# Tuning an antibody Fv against a phage tail assembly protein

The surface covered by this antibody combines an edge of strands and loops with a neighbouring group of helices, mixing acidic side chains with small hydrophobic patches. It belongs to a phage tail assembly protein from Sporomusaceae, possibly a single domain of it.

Target sequence: MKNQEGTASENQDTTTGNITIPFRKPFVFEGNKYTEIKLDLDKLTGKDVIDAEAEARAMGVRAIMLESAKAYQAIIAAKAAGVSVDLIQALPAKEFSSVTGEVQSFLLE

Starting Fv: VH: EVQLVESGGGLVQPGKSLKLSCEASGFSLSYAAMHWVRQAPGRGLESVAYIDLDGKEIKYADAVKGRFTVSRDNAKNLLFLQMNILKSEDTAMYYCARLGIPTQYWGQGTMVTVSS VL: DIQMTQSPSSLPASLGDRVTINCQASQDIERILNWYQQKPGKAPKLLIYYTNKLADGVPSRFSGSGSGRDSSFTISSLESEDIGSYYCQQKFEALPTFGPGTKLEIK

Computed backbone of the complex, before any changes:
């Protein structure tokens, strides 16, 4: 079983777009245990954002403002964390809202 | 609309090889882990292989380990199962699947028959 | 590998009956247990996930319960469209394991 742990002090000088979201309880998904999820938003490129838009549209998302659509935000979060979209969508609601909320803030700031 | 379509099944002699393909449409494979699941005629469901979104983590059922290889080509939206040293007990319908929750996607299956 | 057992293997029942199928894992699977229905010639359909949560579009007559290694699946009032085979599945590991199945038939 793979564990993913982050520490608040892992790196003294991290970029402002890199967010670690701790979980209230360990979350097991496909044989891996997650105590947090790390969104490396600063490494995303315009290509990543364009590709996520195409994926959202293919999956039936019809919002004019994709940046506020939870399904789109979940796709971006999955890319930023290097995990499956199915993992993001399986998170408990509070953790899901925290993860997608950080993506929304990043996209709309 | 999401579809998964398996192909490459057929009749093959024991000891021979066969390669299955699964084409995904309506979503990009690069965002999802994928599974191969099989079902022998009149029998239950059996997981065969798991591959994560980028192929870094792969798991096989003990019955196929060392003989089967799962792979993916995310640019072409294809999932593969290379089946070597086929045995009569490998005779089954083979499904590819994305096993998310609450929503899953399964193909229609492709039949593999291993018989002399 | 986590082994799954399931009972009964065959279950004749009458319309309107309360039907229960049991499933046991060889270890604690932290409630990461799914139930599937399969009709002849069709791919499996997810009914219940995480022990007791209904998948989208699944009627409320279906339910699940369990903890640790032991789980059960219940149809509160059997309907004719419920005929088919039922499988439990652990998804605690990356490679899931299915139970051997229960064939549900109308008497």
């Amino acid at each position: 079983m793979k564990n993913q742990e982050g520490t608040a002090s892992e790196n003294q000088d991290t970029t402002t777009g890199n967010i670690t979201i701790p979980f209230r309880k360990p979350f097991v998904f496909e044989g891996n245990k997650y105590t947090e999820i790390k969104l490396d938003l600063d490494k995303l490129t315009g290509k990543d954002v364009i590709d996520a838009e195409a994926e959202a549209r293919a999956m039936g998302v019809r919002a004019i403002m994709l940046e506020s659509a939870k399904a789109y935000q979940a796709i971006i979060a999955a890319k930023a964390a290097g995990v499956s979209v199915d993992l993001i969508q399986a998170l408990p609601a509070k953790e899901f809202s925290s993860v997608t909320g950080e993506v929304q803030s990043f996209l709309l700031e | 609309e999401v579809q998964l379509v398996e192909s490459g099944g057929g009749l093959v002699q024991p000891g021979k090889s066969l390669k299955l393909s699964c084409e995904a449409s309506g979503f990009s494979l690069s965002y999802a882990a994928m599974h191969w699941v099989r079902q022998a005629p009149g029998r239950g469901l059996e997981s065969v292989a798991y591959i994560d979104l980028d192929g870094k983590e792969i798991k096989y059922a003990d019955a196929v380990k060392g003989r089967f290889t799962v792979s993916r080509d995310n640019a072409k939206n294809l999932l593969f199962l290379q089946m070597n040293i086929l045995k009569s007990e490998d005779t089954a319908m083979y499904y590819c699947a994305r096993l998310g929750i609450p929503t899953q996607y399964w193909g229609q299956g492709t039949m593999v028959t291993v018989s002399s | 590998d986590i082994q799954m057992t399931q009972s009964p293997s065959s279950l004749p029942a009458s319309l309107g009956d309360r039907v229960t199928i049991n499933c046991q894992a060889s270890q604690d699977i932290e409630r990461i247990l799914n139930w599937y229905q399969q009709k002849p010639g069709k791919a499996p359909k997810l009914l219940i996930y995480y022990t007791n949560k209904l998948a989208d579009g699944v009627p409320s007559r279906f339910s699940g319960s369990g903890s640790g290694r032991d789980s059960s699946f219940t149809i509160s009032s059997l309907e004719s469209e419920d005929i088919g085979s039922y499988y439990c599945q652990q998804k605690f590991e990356a490679l899931p394991t299915f139970g051997p199945g229960t064939k549900l038939e109308i008497k």

Structures and binding outcomes here are computational predictions, not measurements. Each candidate is built on, and compared with, the best design so far, called the working design. Antibody residues are marked VH or VL and numbered sequentially along each chain; all other residues are the target's.

## VH H35→R/VL E30→I

VH H35, in CDR-H1, grazes target E30, while VL E30, in CDR-L1, brushes target V28. With both substitutions in place, predicted binding falls sharply.

VH R35 forms a salt bridge with target E30, but VL I30 finds no steady partner. Elsewhere the contacts shift: VH R98 gains a salt bridge with E55, while VH Y31 stops packing on V85. The new charge pairs may not repay that disturbance.

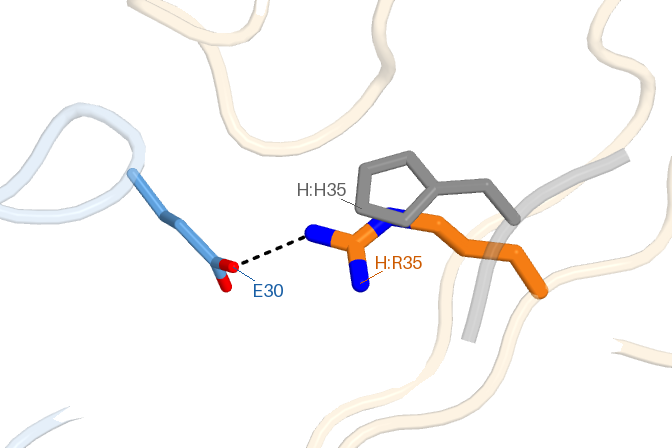
VH H35→R beside target E30, with the old side chain gray, the new one orange and target residues blue. Each close-up shows one of several predicted models, with close polar atoms joined by dashes; the description keeps to bonds found in a majority of the models.

## VH Y31→H/VL I32→F

VH Y31 lies against target E55, I75 and V85 and shares a backbone hydrogen bond with V85. VL I32 rests on V28. Against the working design, this candidate loses heavily on predicted affinity.

No reliable pose emerges. Histidine may cover the hydrophobic patch poorly, or phenylalanine may crowd V28.

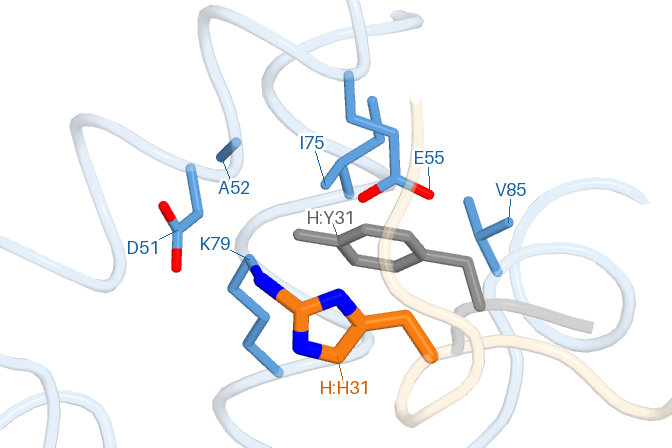
VH Y31→H with target D51, A52, E55, I75, K79 and V85.

## VH R98→V/VL K91→N

VH R98, in CDR-H3, forms a salt bridge with target D86, and VL K91, in CDR-L3, forms one with target E30. The candidate's binding is predicted to be far worse.

The Fv cannot be placed with confidence. Neutralizing both residues probably removes its grip on these acidic groups.

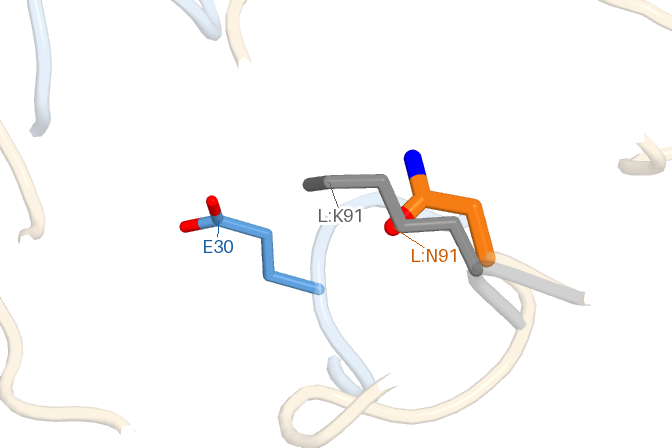
VL K91→N near target E30, with the variant overlaid on the earlier design's pose.

## VH L53→H/VL F92→Y

VH L53, in CDR-H2, leans on target V83. VL F92, in CDR-L3, contacts M1 and V28 and bonds backbone to backbone with G31. With these substitutions, predicted binding rises.

VH H53 keeps V83, reaches S84 and hydrogen-bonds to the G82 backbone. VL Y92 retains V28 and G31 but leaves M1. A polar ring plausibly suits the exposed backbone around G82, although either substitution could be responsible. Both enter the working design.

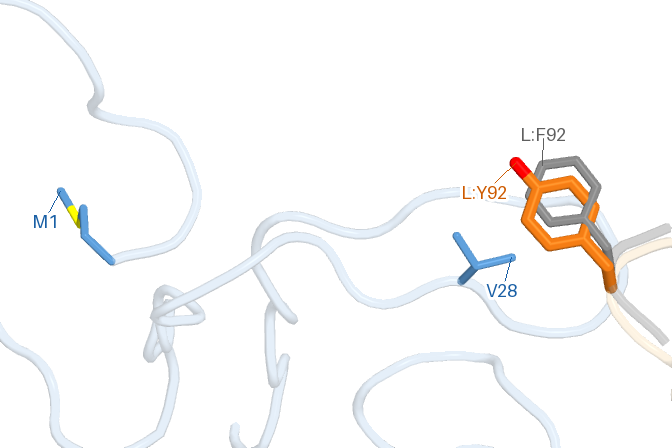
VL F92→Y beside target M1 and V28.

## VH R98→K/VH Y105→W

Both positions are in CDR-H3, where VH R98 pairs with target D86 and VH Y105 lies against M59. This candidate loses by a wide margin on modelled affinity.

Its pose is uncertain even though lysine keeps the charge. D86 may need arginine's reach and forked tip, or the tryptophan may be too bulky.

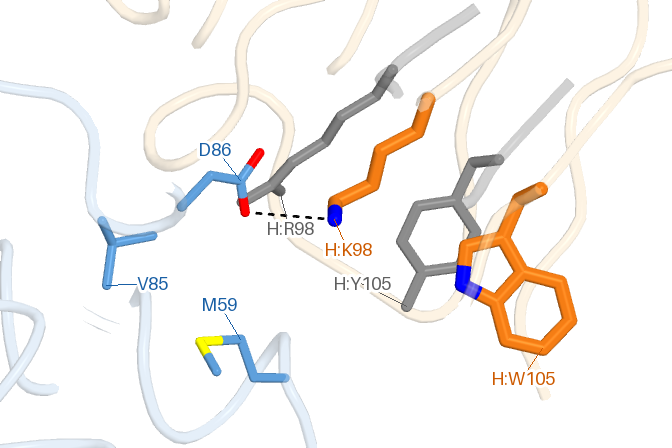
VH R98→K and VH Y105→W with target M59, V85 and D86.

## VH F27→H/VL E30→L

VH F27, in CDR-H1, skims target E55 and M59, and VL E30 skims V28 and K33. Computed binding comes out much worse.

VL L30 now packs on V28 and VH H27 stays marginal, while VH V2 and VH Y105 both lose M59. The phenylalanine may help shape its loop, a role that target contacts would not reveal.

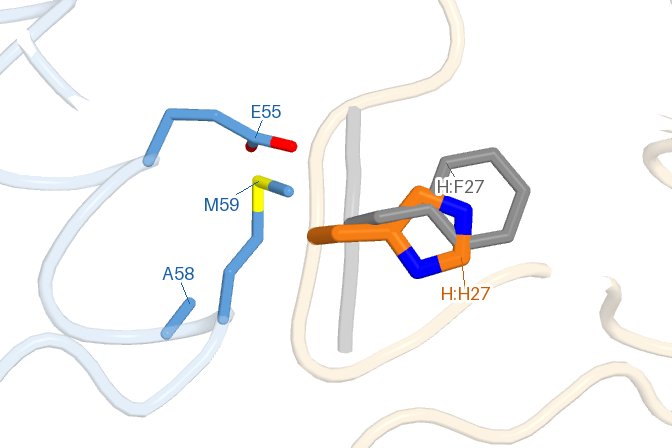
VH F27→H near target E55, A58 and M59.

## VH Y50→R/VH P102→I

VH Y50, in CDR-H2, packs against target E30 and hydrogen-bonds to it. VH P102, in CDR-H3, has no lasting target contact. With the pair in place, predicted binding rises.

VH R50 keeps the packing and forms a salt bridge with target E30. VH I102 settles against Q89, and neighbouring VH T103 gains a hydrogen bond to it. Better charge matching and a closer CDR-H3 probably outweigh the loss of packing on M59. Both substitutions join the working design.

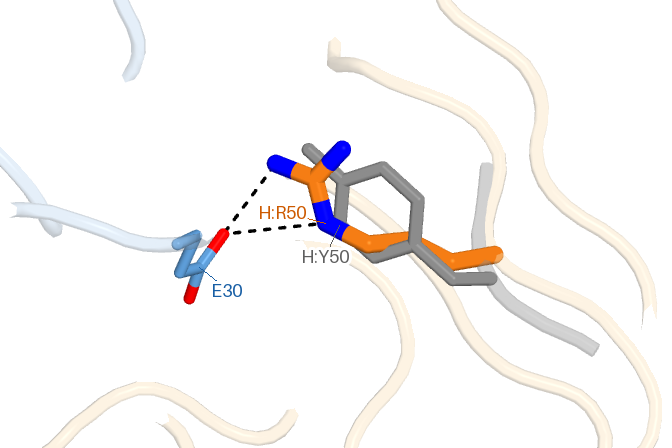
VH Y50→R beside target E30.

## VH F27→L/VL Y92→A

VH F27 only grazes target E55, whereas VL Y92 covers V28 and bonds to the G31 backbone. Against the updated working design, the candidate loses heavily on predicted affinity.

VL A92 keeps the backbone bond but uncovers V28, and VH L27 merely brushes E55 and A58. VH R98 switches its salt bridge from D86 to E55, and VH T103 releases Q89. Removing the rings seems to unsettle the wider interface.

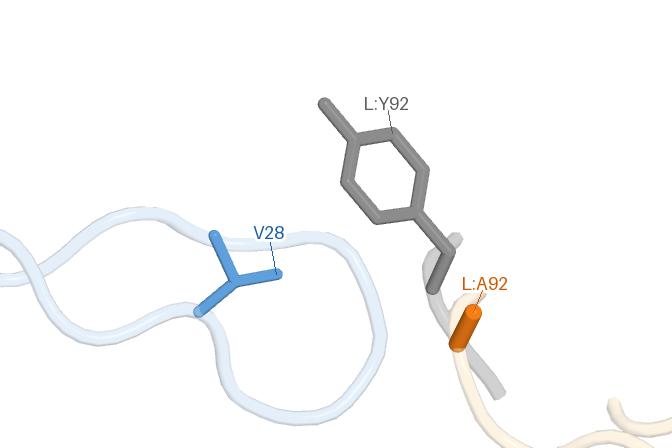
VL Y92→A beside target V28.

## VH E57→R/VH G100→S

VH E57, in CDR-H2, now makes only glancing contact with target N32, as does VH G100, in CDR-H3, with D86. The candidate's binding is predicted to be worse.

VH R57 hydrogen-bonds to the backbone of target E30 and VH S100 packs on D86, but the VH T103 bond to Q89 disappears. CDR-H3 may need glycine's flexibility or small size here.

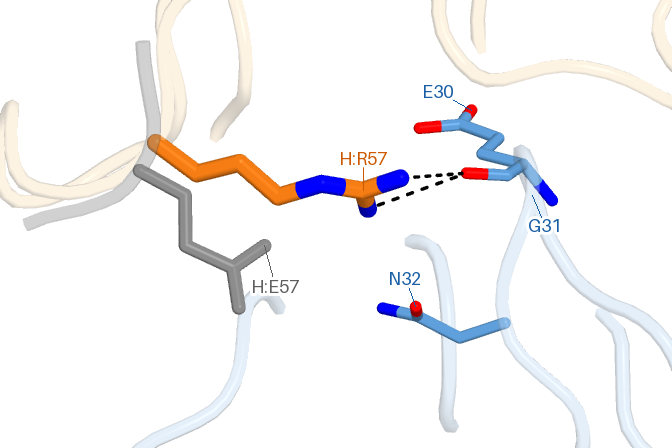
VH E57→R with target E30, G31 and N32.

## VH I102→N/VL Y92→F

VH I102 rests on target Q89, while VL Y92 engages V28 and G31. With these substitutions, modelled binding falls.

VL F92 preserves the tyrosine's contacts, but VH N102 loses steady contact and VH T103 also lets go of Q89. This points toward the lost isoleucine packing, though the tyrosine hydroxyl may matter too.

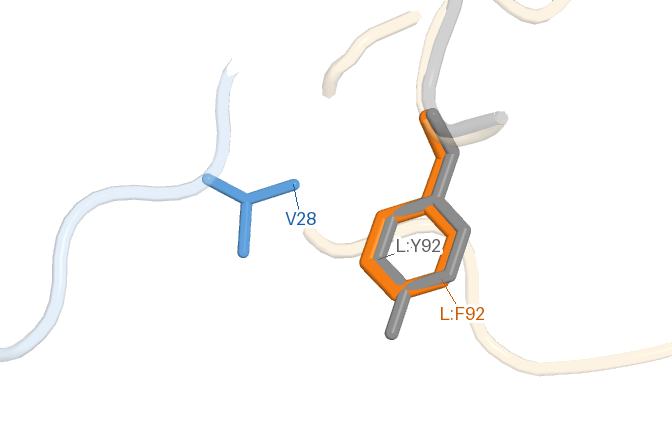
VL Y92→F beside target V28.

## VH S28→Q/VL E30→V

VH S28, in CDR-H1, makes a backbone hydrogen bond to target E55, and VL E30 sits at the fringe of V28. The candidate loses to the working design on computed affinity.

VH Q28 keeps the bond and adds packing on E55, while VL V30 has no stable contact. These contacts do not explain the decline.

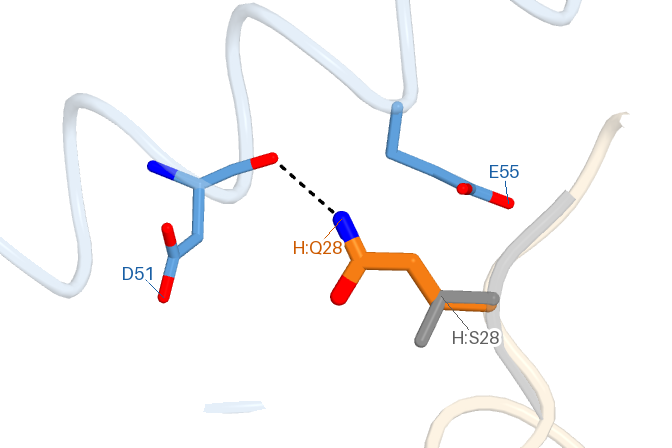
VH S28→Q near target D51 and E55.

## VH S28→M/VH R98→E

VH S28 holds target E55 through a backbone bond, and VH R98 holds D86 through a salt bridge. Binding is predicted to be far worse.

VH M28 retains its bond and packs on E55, but VH E98 puts a negative charge beside D86, and the VH T103 bond to Q89 breaks. Replacing attraction with repulsion is the likeliest cause.

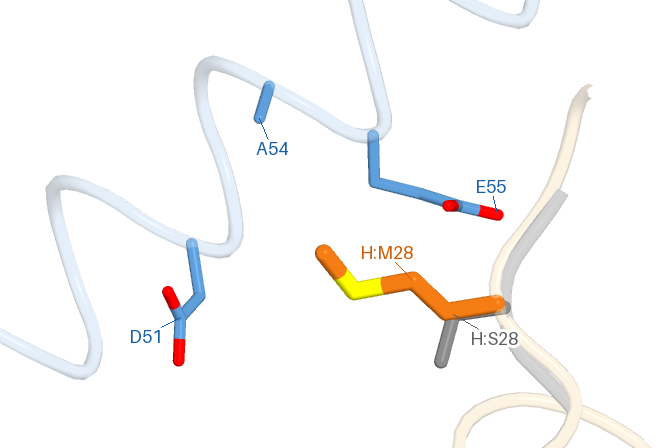
VH S28→M near target D51, A54 and E55.

## VH R98→F/VH I102→L

In CDR-H3, VH R98 pairs with target D86 and VH I102 lies against Q89. With both replaced, predicted binding drops steeply.

VH F98 packs on V85 and D86, and VH L102 still meets Q89. However, the salt bridge is gone, VH T103 loses Q89 and VL I32 leaves V28. A nonpolar ring is probably a poor partner for aspartate.

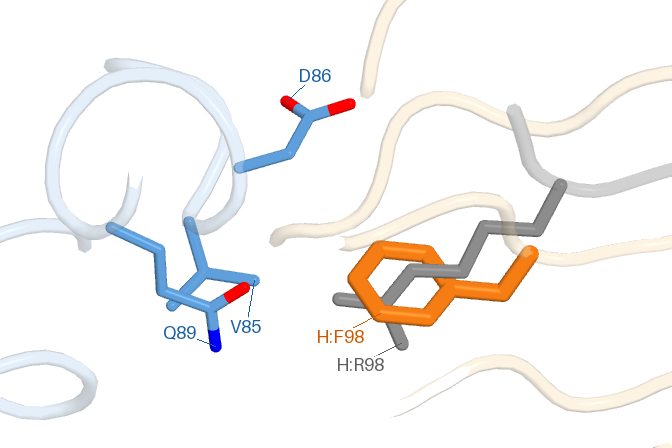
VH R98→F with target V85, D86 and Q89.

## VH S28→Y/VH G100→Y

Both original residues are small: VH S28 bonds to target E55 through the backbone, and VH G100 barely reaches D86. This candidate loses badly on modelled affinity.

VH Y28 adds packing on A54 and E55, and VH Y100 on D86 and Q89. Meanwhile, VH Y31 loses its packing on V85 and VH T103 its bond to Q89, suggesting that the added bulk displaces established contacts.

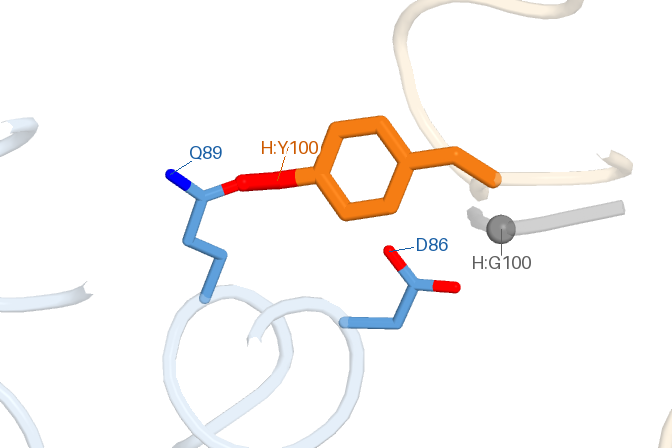
VH G100→Y beside target D86 and Q89.

## VH Y31→W/VH H53→L

VH Y31 spans target E55, I75 and V85, while VH H53 engages G82, V83 and S84. Predicted binding is about equivalent to that of the working design.

VH W31 extends to D51, A52 and K79, giving up packing on V85 but keeping the backbone bond. VH L53 touches only V83. A gain and a loss may cancel, or both substitutions may be nearly neutral. Neither is carried forward.

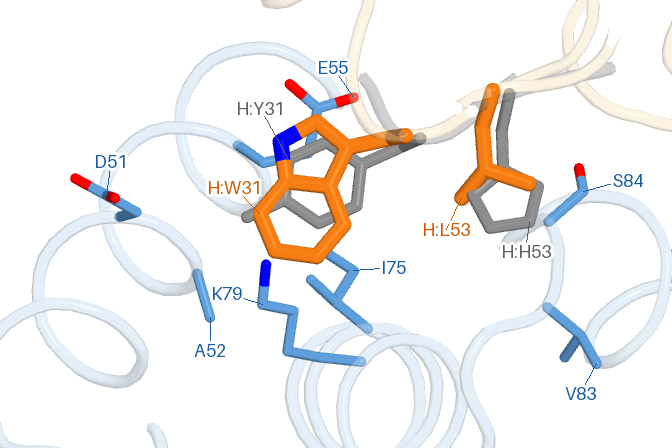
VH Y31→W and VH H53→L with target D51, A52, E55, I75, K79, V83 and S84.

## The resulting design

The best design carries VH Y50→R/VH L53→H/VH P102→I/VL F92→Y. It is predicted to bind better than the starting Fv, with a confidently modelled interface.

Final Fv: VH: EVQLVESGGGLVQPGKSLKLSCEASGFSLSYAAMHWVRQAPGRGLESVARIDHDGKEIKYADAVKGRFTVSRDNAKNLLFLQMNILKSEDTAMYYCARLGIITQYWGQGTMVTVSS VL: DIQMTQSPSSLPASLGDRVTINCQASQDIERILNWYQQKPGKAPKLLIYYTNKLADGVPSRFSGSGSGRDSSFTISSLESEDIGSYYCQQKYEALPTFGPGTKLEIK

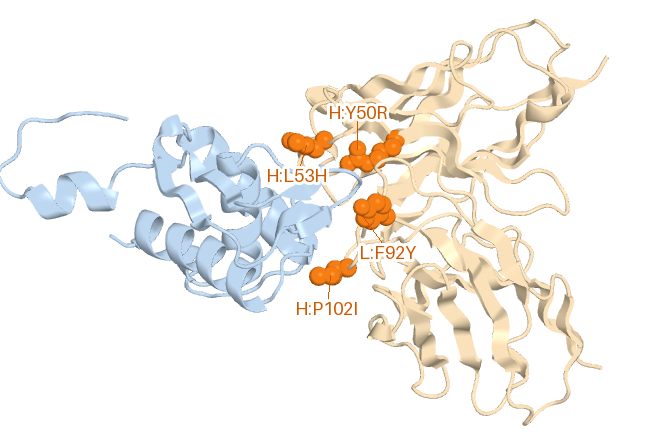
The whole final complex, with the target pale blue, the Fv pale orange and side chains that differ from the start as orange spheres.

## What this target wants from a binder

Because substitutions come in pairs, preferences at single positions are inferences. The predictions favor positive charge at the acidic anchors: VH R50 and VL K91 at target E30, and VH R98 at D86. Every candidate replacing VH R98 fares far worse, even with lysine.

They also favor a large aromatic residue at VH 31 over E55 and I75, with VL I32 and an aromatic VL 92 covering V28. VH H53 suits the G82 loop, though leucine is tolerated alongside VH W31. Hydrophobic VH I102 and hydrogen-bonding VH T103 hold Q89.

The predictions argue against enlarging VH S28 or VH G100, replacing VH F27, adding arginine at VH 35 or VH 57, or making VL E30 hydrophobic. New contacts appear most useful when they leave the existing anchors in place.